# Side-chain changes in a minibinder against a Chlorobium DUF86 protein

The binder covered a mostly helical surface of a DUF86 domain-containing protein from Chlorobium, where aromatic and aliphatic side chains lay among charged and polar ones. All structures and effects on binding described here came from computation rather than experiment.

Target sequence: MPLRLEEYRHLDDVEASFVDQLIFRFSKLQDVLDENVFPSILLLSGEEVKRKTFLDILNRLEELGVVNKVTWLKLREVRNEVAHEYSFNADQLIDSINVVFTATDEFITVYNSVKSFCVSRFHHGDQSIS

Starting binder, 94 residues: GKEEIKEALEKEFKELIEDLKEELKAAIRAIKKSDDKEVRKRIFEILKLIVLLYRLQIEALSAYLKAKGEGISVDVSRILDLIEAAKEIYEAAQ

The predicted pose of the binder on its target:
């Protein structure tokens, strides 16, 4: 049974809403790393964080081998680029999905690297919860 | 104080799990309504990443709370059950 045009456009809107949710969860996990995990890594390493800016923390974490600063800043830019300029028009929907998929794969790689650092340095990785 | 922060984070964990349940219900409805297998495949691929990011957020917050000396126990086994349910529904909708 061929899809009517209205049904096809509804399917595009549904996909767009799931892409929006992916971007939202992407952003939320970044916030947890920026606000909770990254400062805690420095504190556990014996460093003071009260006087450090966001970039100071990132610079220090890069020196420790926890995260690449340029990569992290690029991942943060993806959420801004997609969240506000995302228009769901037919020309951009597939491109936006691919950008988000690629960025999400890279983010998960960064997350796992941070987790591995924490496990080896602080013995925090509880393997049982995954 | 510490008890108020702990209670707020426990509430946040429960809300995350309920949000994930609602997201899976929405994805199931969307997959069942779609006659286009390419749309169903894309929705499922997006859903897999959404579920993974939920799991990683819960993992990161749990590790953070454990590092701060908060002995909050979070049952994440329900997340694995939800992932398997999503897989079964996708396979049934093929």
């Amino acid at each position: 049974m061929p899809l009517r045009l209205e049904e096809y456009r509804h399917l595009d809107d549904v996909e767009a809403s799931f892409v929006d949710q992916l971007i939202f969860r992407f952003s939320k996990l970044q916030d947890v790393l920026d606000e909770n995990v990254f400062p805690s890594i420095l504190l556990l390493s014996g460093e003071e964080v009260k006087r450090k800016t966001f970039l100071d923390i990132l610079n220090r974490l890069e020196e420790l081998g926890v995260v690449n600063k340029v990569t992290w800043l690029k991942l943060r830019e993806v959420r801004n680029e997609v969240a506000h300029e995302y228009s769901f028009n037919a020309d951009q929907l597939i491109d936006s999905i691919n950008v988000v998929f690629t960025a999400t794969d890279e983010f998960i790689t960064v997350y796992n690297s941070v987790k591995s650092f924490c496990v080896s340095r602080f013995h925090h990785g509880d393997q049982s919860i995954s | 104080g510490k008890e108020e922060i702990k209670e707020a984070l426990e509430k946040e964990f429960k809300e995350l799990i309920e949000d994930l349940k609602e997201e899976l219900k929405a994805a199931i409805r969307a997959i069942k309504k779609s006659d286009d297998k390419e749309v169903r495949k894309r929705i499922f691929e997006i859903l897999k990443l959404i579920v993974l990011l939920y799991r990683l957020q819960i993992e990161a917050l749990s590790a953070y709370l454990k590092a701060k000396g908060e002995g909050i126990s979070v049952d994440v086994s329900r997340i694995l059950d939800l992932i398997e349910a999503a897989k079964e529904i996708y396979e049934a909708a093929q």

The binder's second helix ran from target L11 and E15, across L22, F101 and R25, to Y111 and K115. Its first helix added contacts around target F18. Each design was built on the running best and compared with it, and every change refers to a binder residue.

## 1. G1S and A26K

With G1S and A26K, predicted affinity increased over the starting design. In the first helix, A26 had only grazed target F18, whereas the longer lysine lay against the ring, plausibly through its hydrocarbon stem. Binder residue 1 made no lasting contact in either form, so A26K was the likelier contributor, though it was not tested alone. Both changes were carried forward.

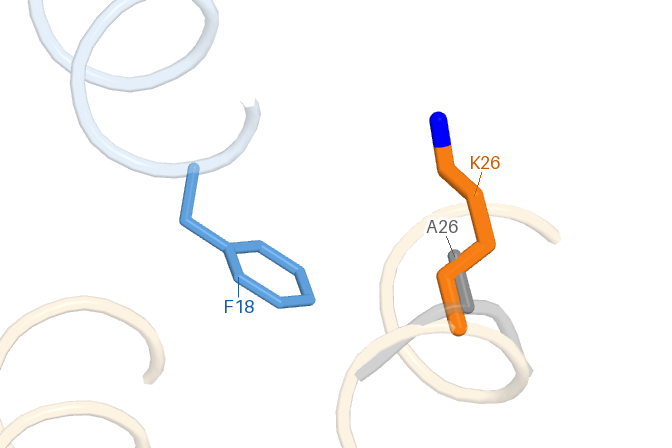
A26K beside target F18, with the old side chain gray, the new one orange and the target blue. Dashes in these pictures mark polar contacts in a single prediction; the text counts only contacts that most of the models share.

## 2. K41P and A67R

K41P and A67R were predicted to destabilize the complex severely. The new arginine rested on target L44, which alanine had hardly reached, and binder R42 switched its salt bridge from target E15 to E7. Position 41 had no stable target contact, but proline lacks a backbone amide hydrogen and may have distorted the second helix. Neither change was kept.

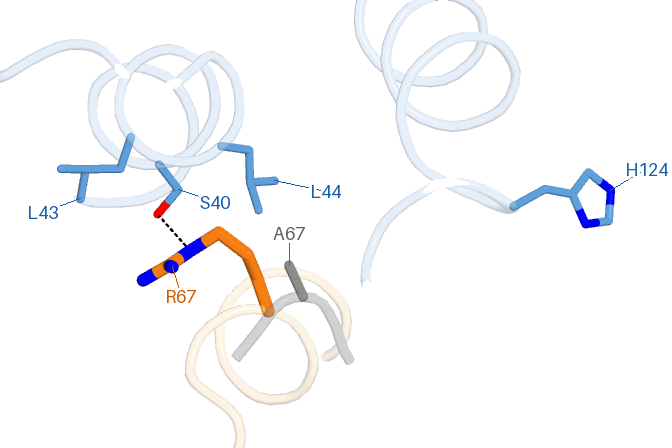
A67R with target S40, L43, L44 and H124.

## 3. E23I and E38R

E23I and E38R left predicted affinity about the same, and the running best stood. Isoleucine lay against target Q21 as glutamate had, while position 38 formed no persistent contact. Binder A30 lost touch with target F18. Position 23 thus appeared not to need a charge, unless the two changes offset each other.

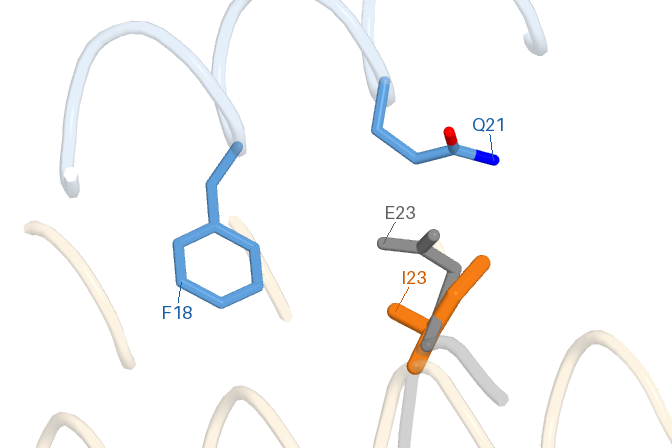
E23I with target F18 and Q21.

## 4. D36Y and V39H

The design carrying D36Y and V39H was far less likely to bind, by the model, and was dropped. Near the start of the second helix, histidine kept valine's contact with target E15 and added a hydrogen bond, while loop position 36 stayed free of the target. However, the binder shifted and its R42 lost the salt bridge to target E15, suggesting that one or both larger side chains fitted poorly.

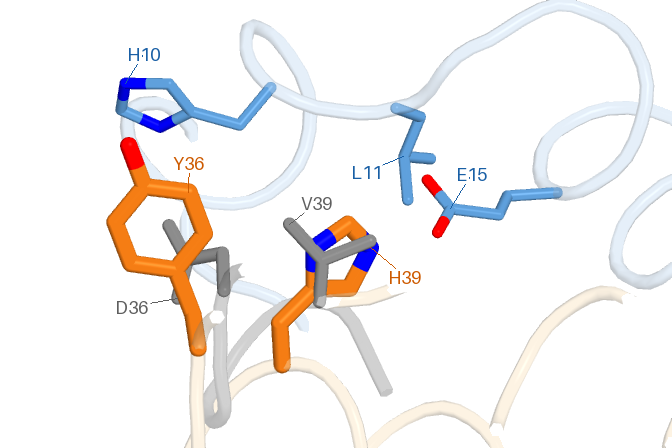
V39H and D36Y with target H10, L11 and E15.

## 5. Y54K and E59S

After Y54K and E59S, predicted affinity decreased sharply, and the binder could not be placed reliably. Y54 had lain against target R25, where lysine would bring a like charge. E59 had formed a hydrogen bond to target Y111 and a salt bridge to K115, a pairing that short, neutral serine was unlikely to reproduce. Either change could have been responsible, and both were discarded.

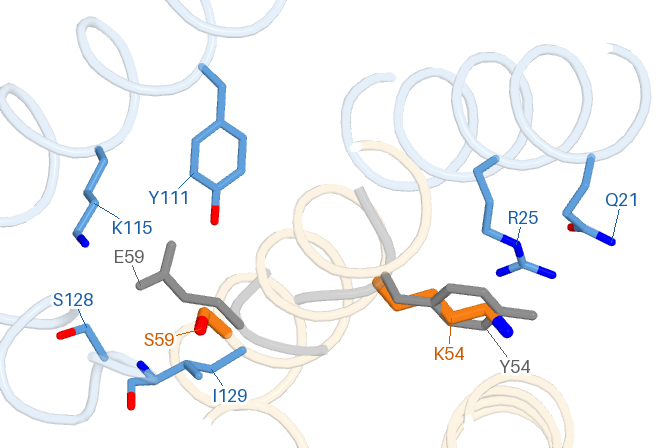
E59S and Y54K laid onto the earlier design's pose, with target Q21, R25, Y111 and K115.

## 6. Q57E and E59T

Q57E with E59T was predicted to destabilize the complex greatly and was not retained. Q57 had hydrogen-bonded to target R25 and touched V32; glutamate formed a salt bridge with R25 but gave up V32. Threonine at 59 reached target I129 instead of Y111 and K115. Binder A30 and L49 also lost contacts, and the new salt bridge apparently did not compensate.

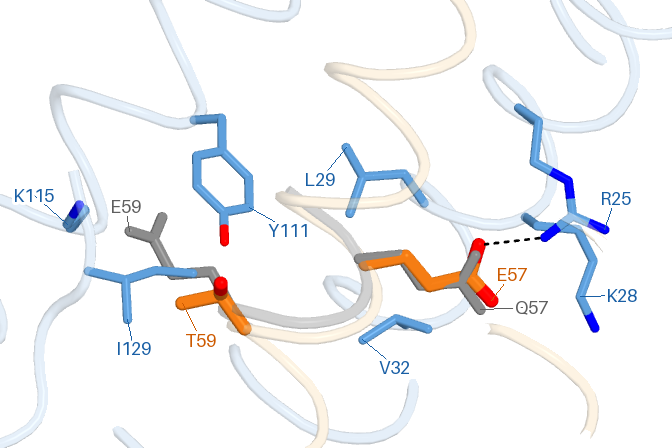
Q57E and E59T with target R25, V32, Y111, K115 and I129.

## 7. L53K and I58N

L53K and I58N made binding much less likely, by the model, and were rejected. No dependable bound arrangement emerged. L53 had sat at the center of the interface against target R25, F26 and T104, whereas I58 had no regular target partner. Burying a positive charge beside an arginine was the probable cost, although asparagine may also have weakened the helix.

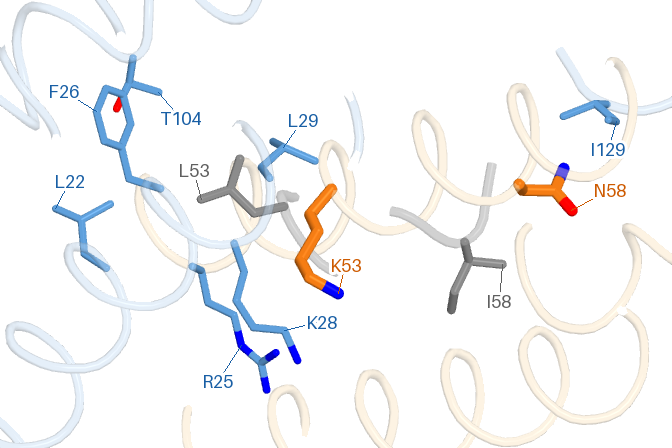
L53K and I58N with target L22, R25, F26 and T104.

## 8. L56M and Q57D

Predicted affinity decreased with L56M and Q57D, so neither was kept. Methionine preserved leucine's contacts with target L29 and Y111, including the backbone hydrogen bond, and also reached I108. Aspartate, like glutamate before it, paired with target R25 but left V32, and binder A30 came away from target F18. These losses pointed to Q57D without isolating it.

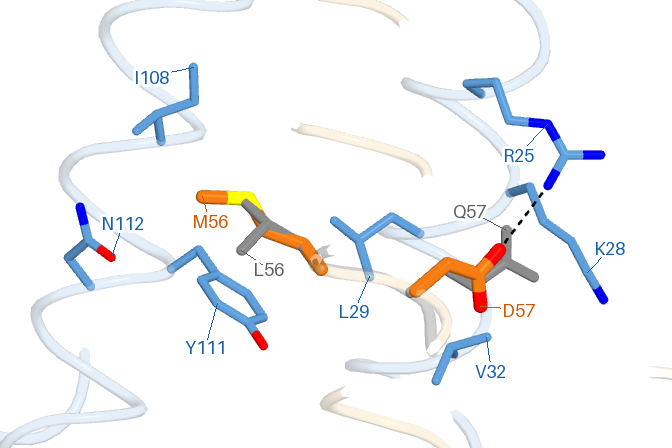
L56M and Q57D with target R25, L29, V32, I108 and Y111.

## 9. K66R and A67R

K66R and A67R produced a large decrease in predicted affinity and were set aside. Late in the second helix, R66 lost lysine's marginal contact with target D126, while R67 met target L44 and S130. Farther away, binder I43 and I50 lost target E15 and F18, respectively. Both designs containing A67R had now fared badly, hinting that bulk here disturbed the seating of the helix.

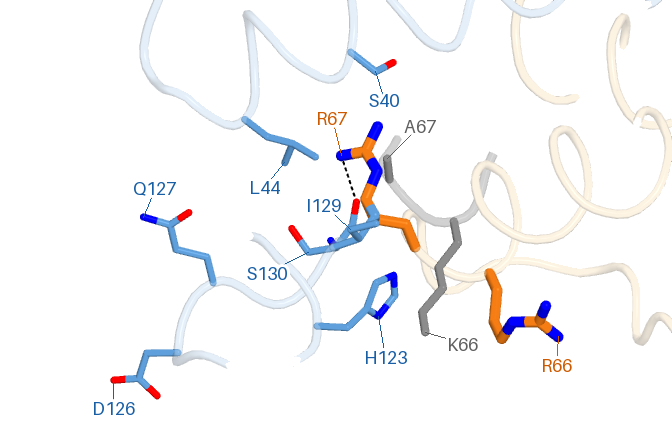
A67R and K66R with target L44, D126 and S130.

## 10. V39I and Q57E

V39I and Q57E were predicted to destabilize the complex, leaving the running best in place. Isoleucine touched target E15 as valine had. E57 paired with target R25 and lay against K28, but again lacked V32. In the first helix, binder K26 moved from target F18 to V14, and binder E23 and A30 lost contacts. Once more, an acid at 57 brought no evident benefit.

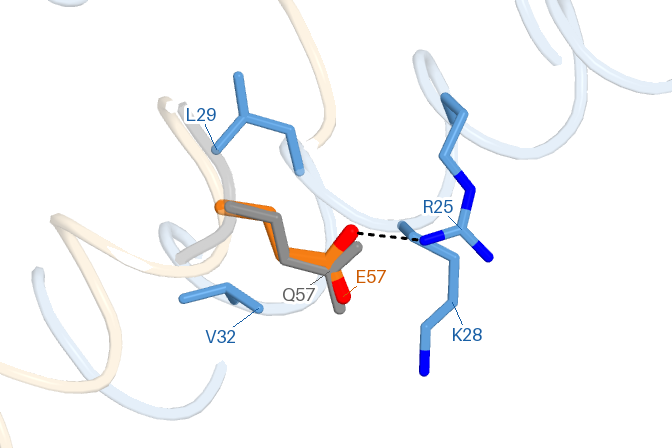
Q57E with target R25, K28, L29 and V32.

## 11. D36N and L49A

With D36N and L49A, the design was less likely to bind, by the model, and was not kept. N36 only brushed target L11. Alanine at 49 still met target L22 and F101 but no longer reached T104, and binder I43 and I46 lost contacts too. The smaller side chain probably left this largely nonpolar patch less well filled.

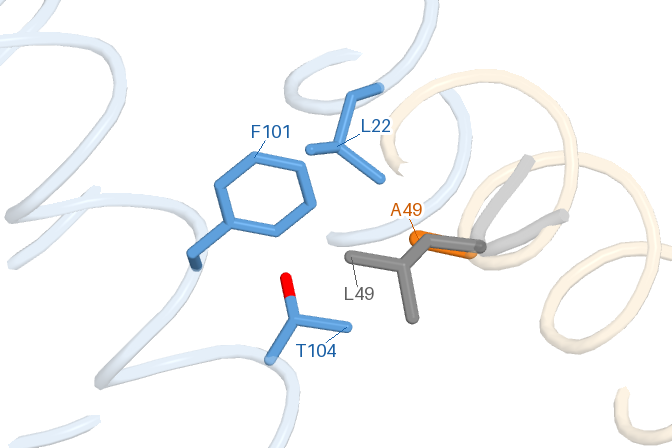
L49A with target L22, F101 and T104.

## 12. E59Y and V76M

E59Y and V76M decreased predicted affinity steeply and were discarded. Tyrosine stayed against target Y111 but lost glutamate's hydrogen bond to it and the salt bridge to K115. The backbone hydrogen bond from binder L56 to target Y111 also disappeared. Because position 76 in the third helix did not engage the target, the broken polar network was the more direct explanation.

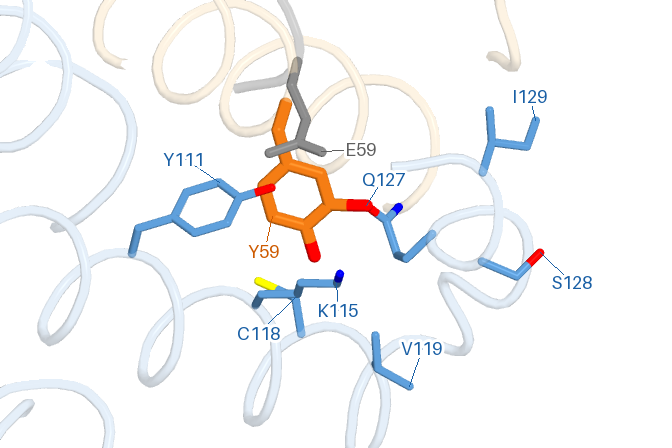
E59Y with target Y111, K115 and I129.

## 13. R42F and Y54Q

R42F together with Y54Q was predicted to destabilize the complex, and the running best was unchanged. Phenylalanine exchanged the salt bridge with target E15 for contacts with L3, L11, V19 and F101. Glutamine remained against target R25, which gained a salt bridge from binder D19. These contacts did not explain the decline, though losing the broad tyrosine ring may have mattered.

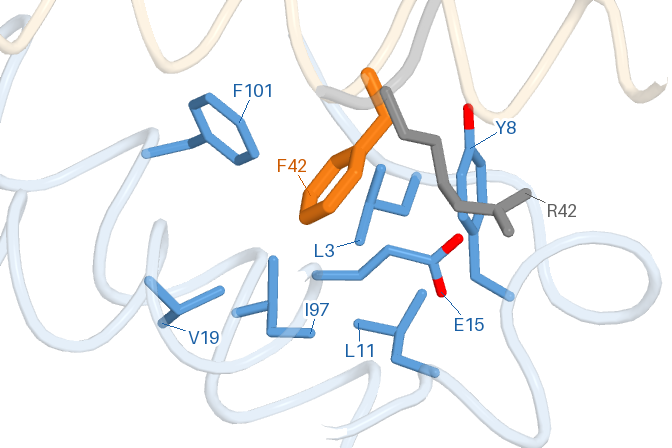
R42F with target L3, L11, E15, V19 and F101.

## 14. Q57Y and E59S

By the model, Q57Y and E59S made the design far less likely to bind, and neither was adopted. Its position on the target was uncertain. Tyrosine may have been too bulky for glutamine's place between target R25 and V32, while serine removed the carboxylate that had engaged target Y111 and K115.

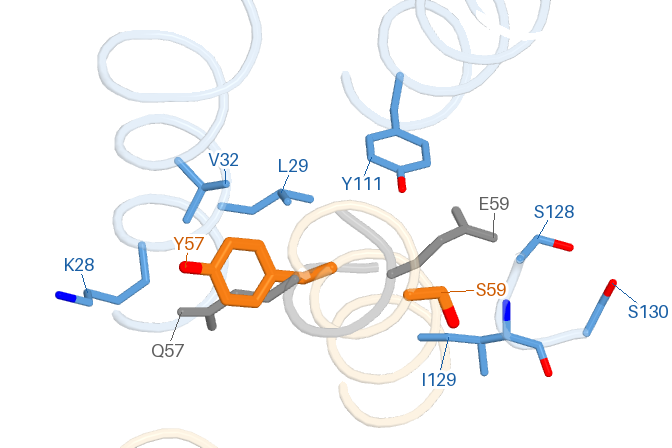
Q57Y and E59S with target K28, L29, V32 and Y111.

## 15. R42I and E84K

R42I and E84K were predicted to stabilize the complex, and this design became the running best. Isoleucine gave up the salt bridge to target E15 and settled against L3 and E7, suggesting that a compact nonpolar group suited this edge. Binder K26 gained target V14 and a hydrogen bond to S17, and binder Y54 gained target Q21, although L49 lost target F101. Position 84 in the third helix made no lasting target contact, but an indirect effect of its charge reversal could not be excluded.

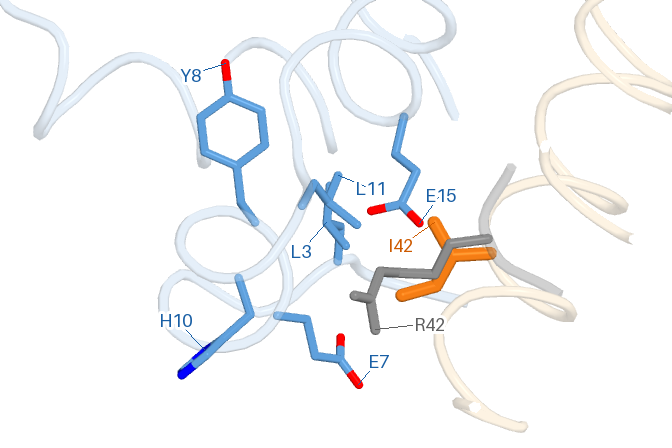
R42I with target L3, E7, L11 and E15.

## 16. S34I and L49R

With S34I and L49R, predicted affinity decreased, and both were dropped. Loop residue I34 leaned on target E15. Arginine reached target F101 and T104 and formed a salt bridge with D105, but abandoned leucine's contact with L22. Binder E23, K26 and V39 also lost contacts, so the new ion pair seemed to come at the expense of packing elsewhere.

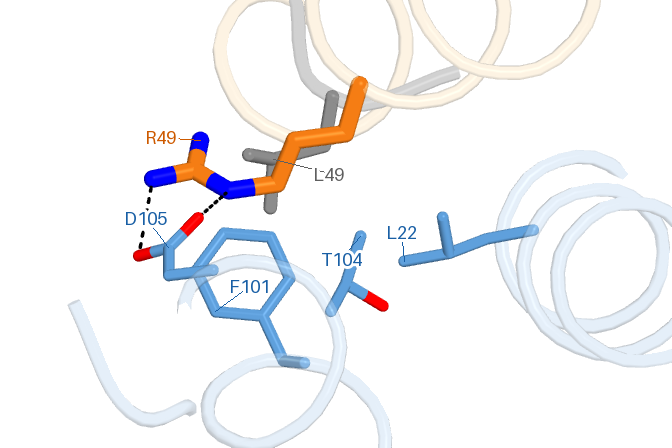
L49R with target L22, F101, T104 and D105.

## 17. K26A and Q57R

K26A and Q57R were predicted to destabilize the complex strongly and were not carried forward. The model found no convincing placement for the binder. Alanine removed the side chain that had spanned target V14, S17 and F18, while arginine at 57 would face the like charges of target R25 and K28. Since the starting design had bound in the model with A26, repulsion at 57 was the likelier cause.

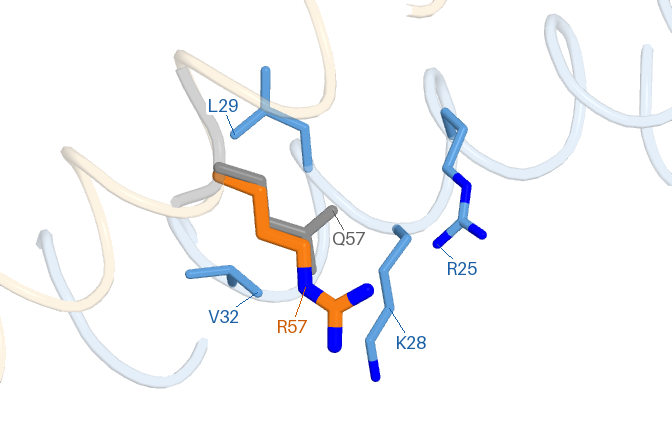
Q57R with target R25, K28, L29 and V32.

## The final design and the target's preferences

Design 15 was the best overall. It carried G1S, A26K, R42I and E84K, had a confidently modelled interface, and far exceeded the starting design in predicted affinity.

Final sequence: SKEEIKEALEKEFKELIEDLKEELKKAIRAIKKSDDKEVRKIIFEILKLIVLLYRLQIEALSAYLKAKGEGISVDVSRILDLIKAAKEIYEAAQ

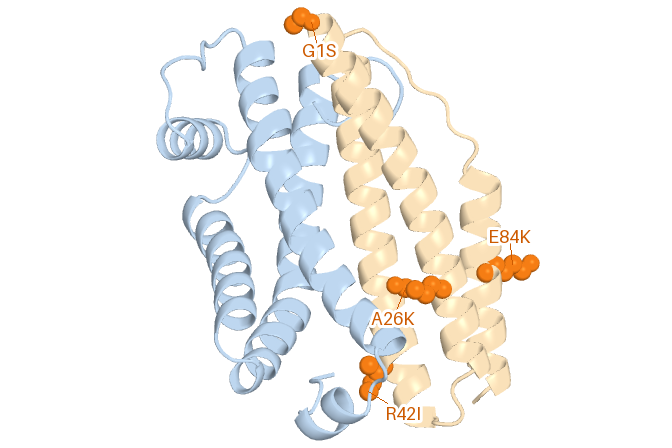
The final complex, with the target pale blue, the binder pale orange and the side chains that differ from the start as orange spheres.

The predictions favored a second helix with a nonpolar face, formed by I43, I46, L49, I50, L53 and L56, over target F18, L22, F26, L29 and F101. Beside it, they favored binder Y54 against target R25, neutral Q57 between target R25 and V32, and acidic E59 at target Y111 and K115. At the other end, the preferred combination included a long lysine at binder position 26 over target F18 and a compact hydrophobic residue at 42 near target L3.

The predictions disfavored designs that replaced binder E59 or Y54, put a charge or an aromatic ring at 57, charged 49 or 53, or shortened 49. Proline within the second helix, arginine at 67, and the pairing of Y36 with H39 also appeared best avoided. Because changes came in pairs, these single-position preferences remained inferences. Across the series, the model generally preferred preserved packing to a new salt bridge gained at its expense.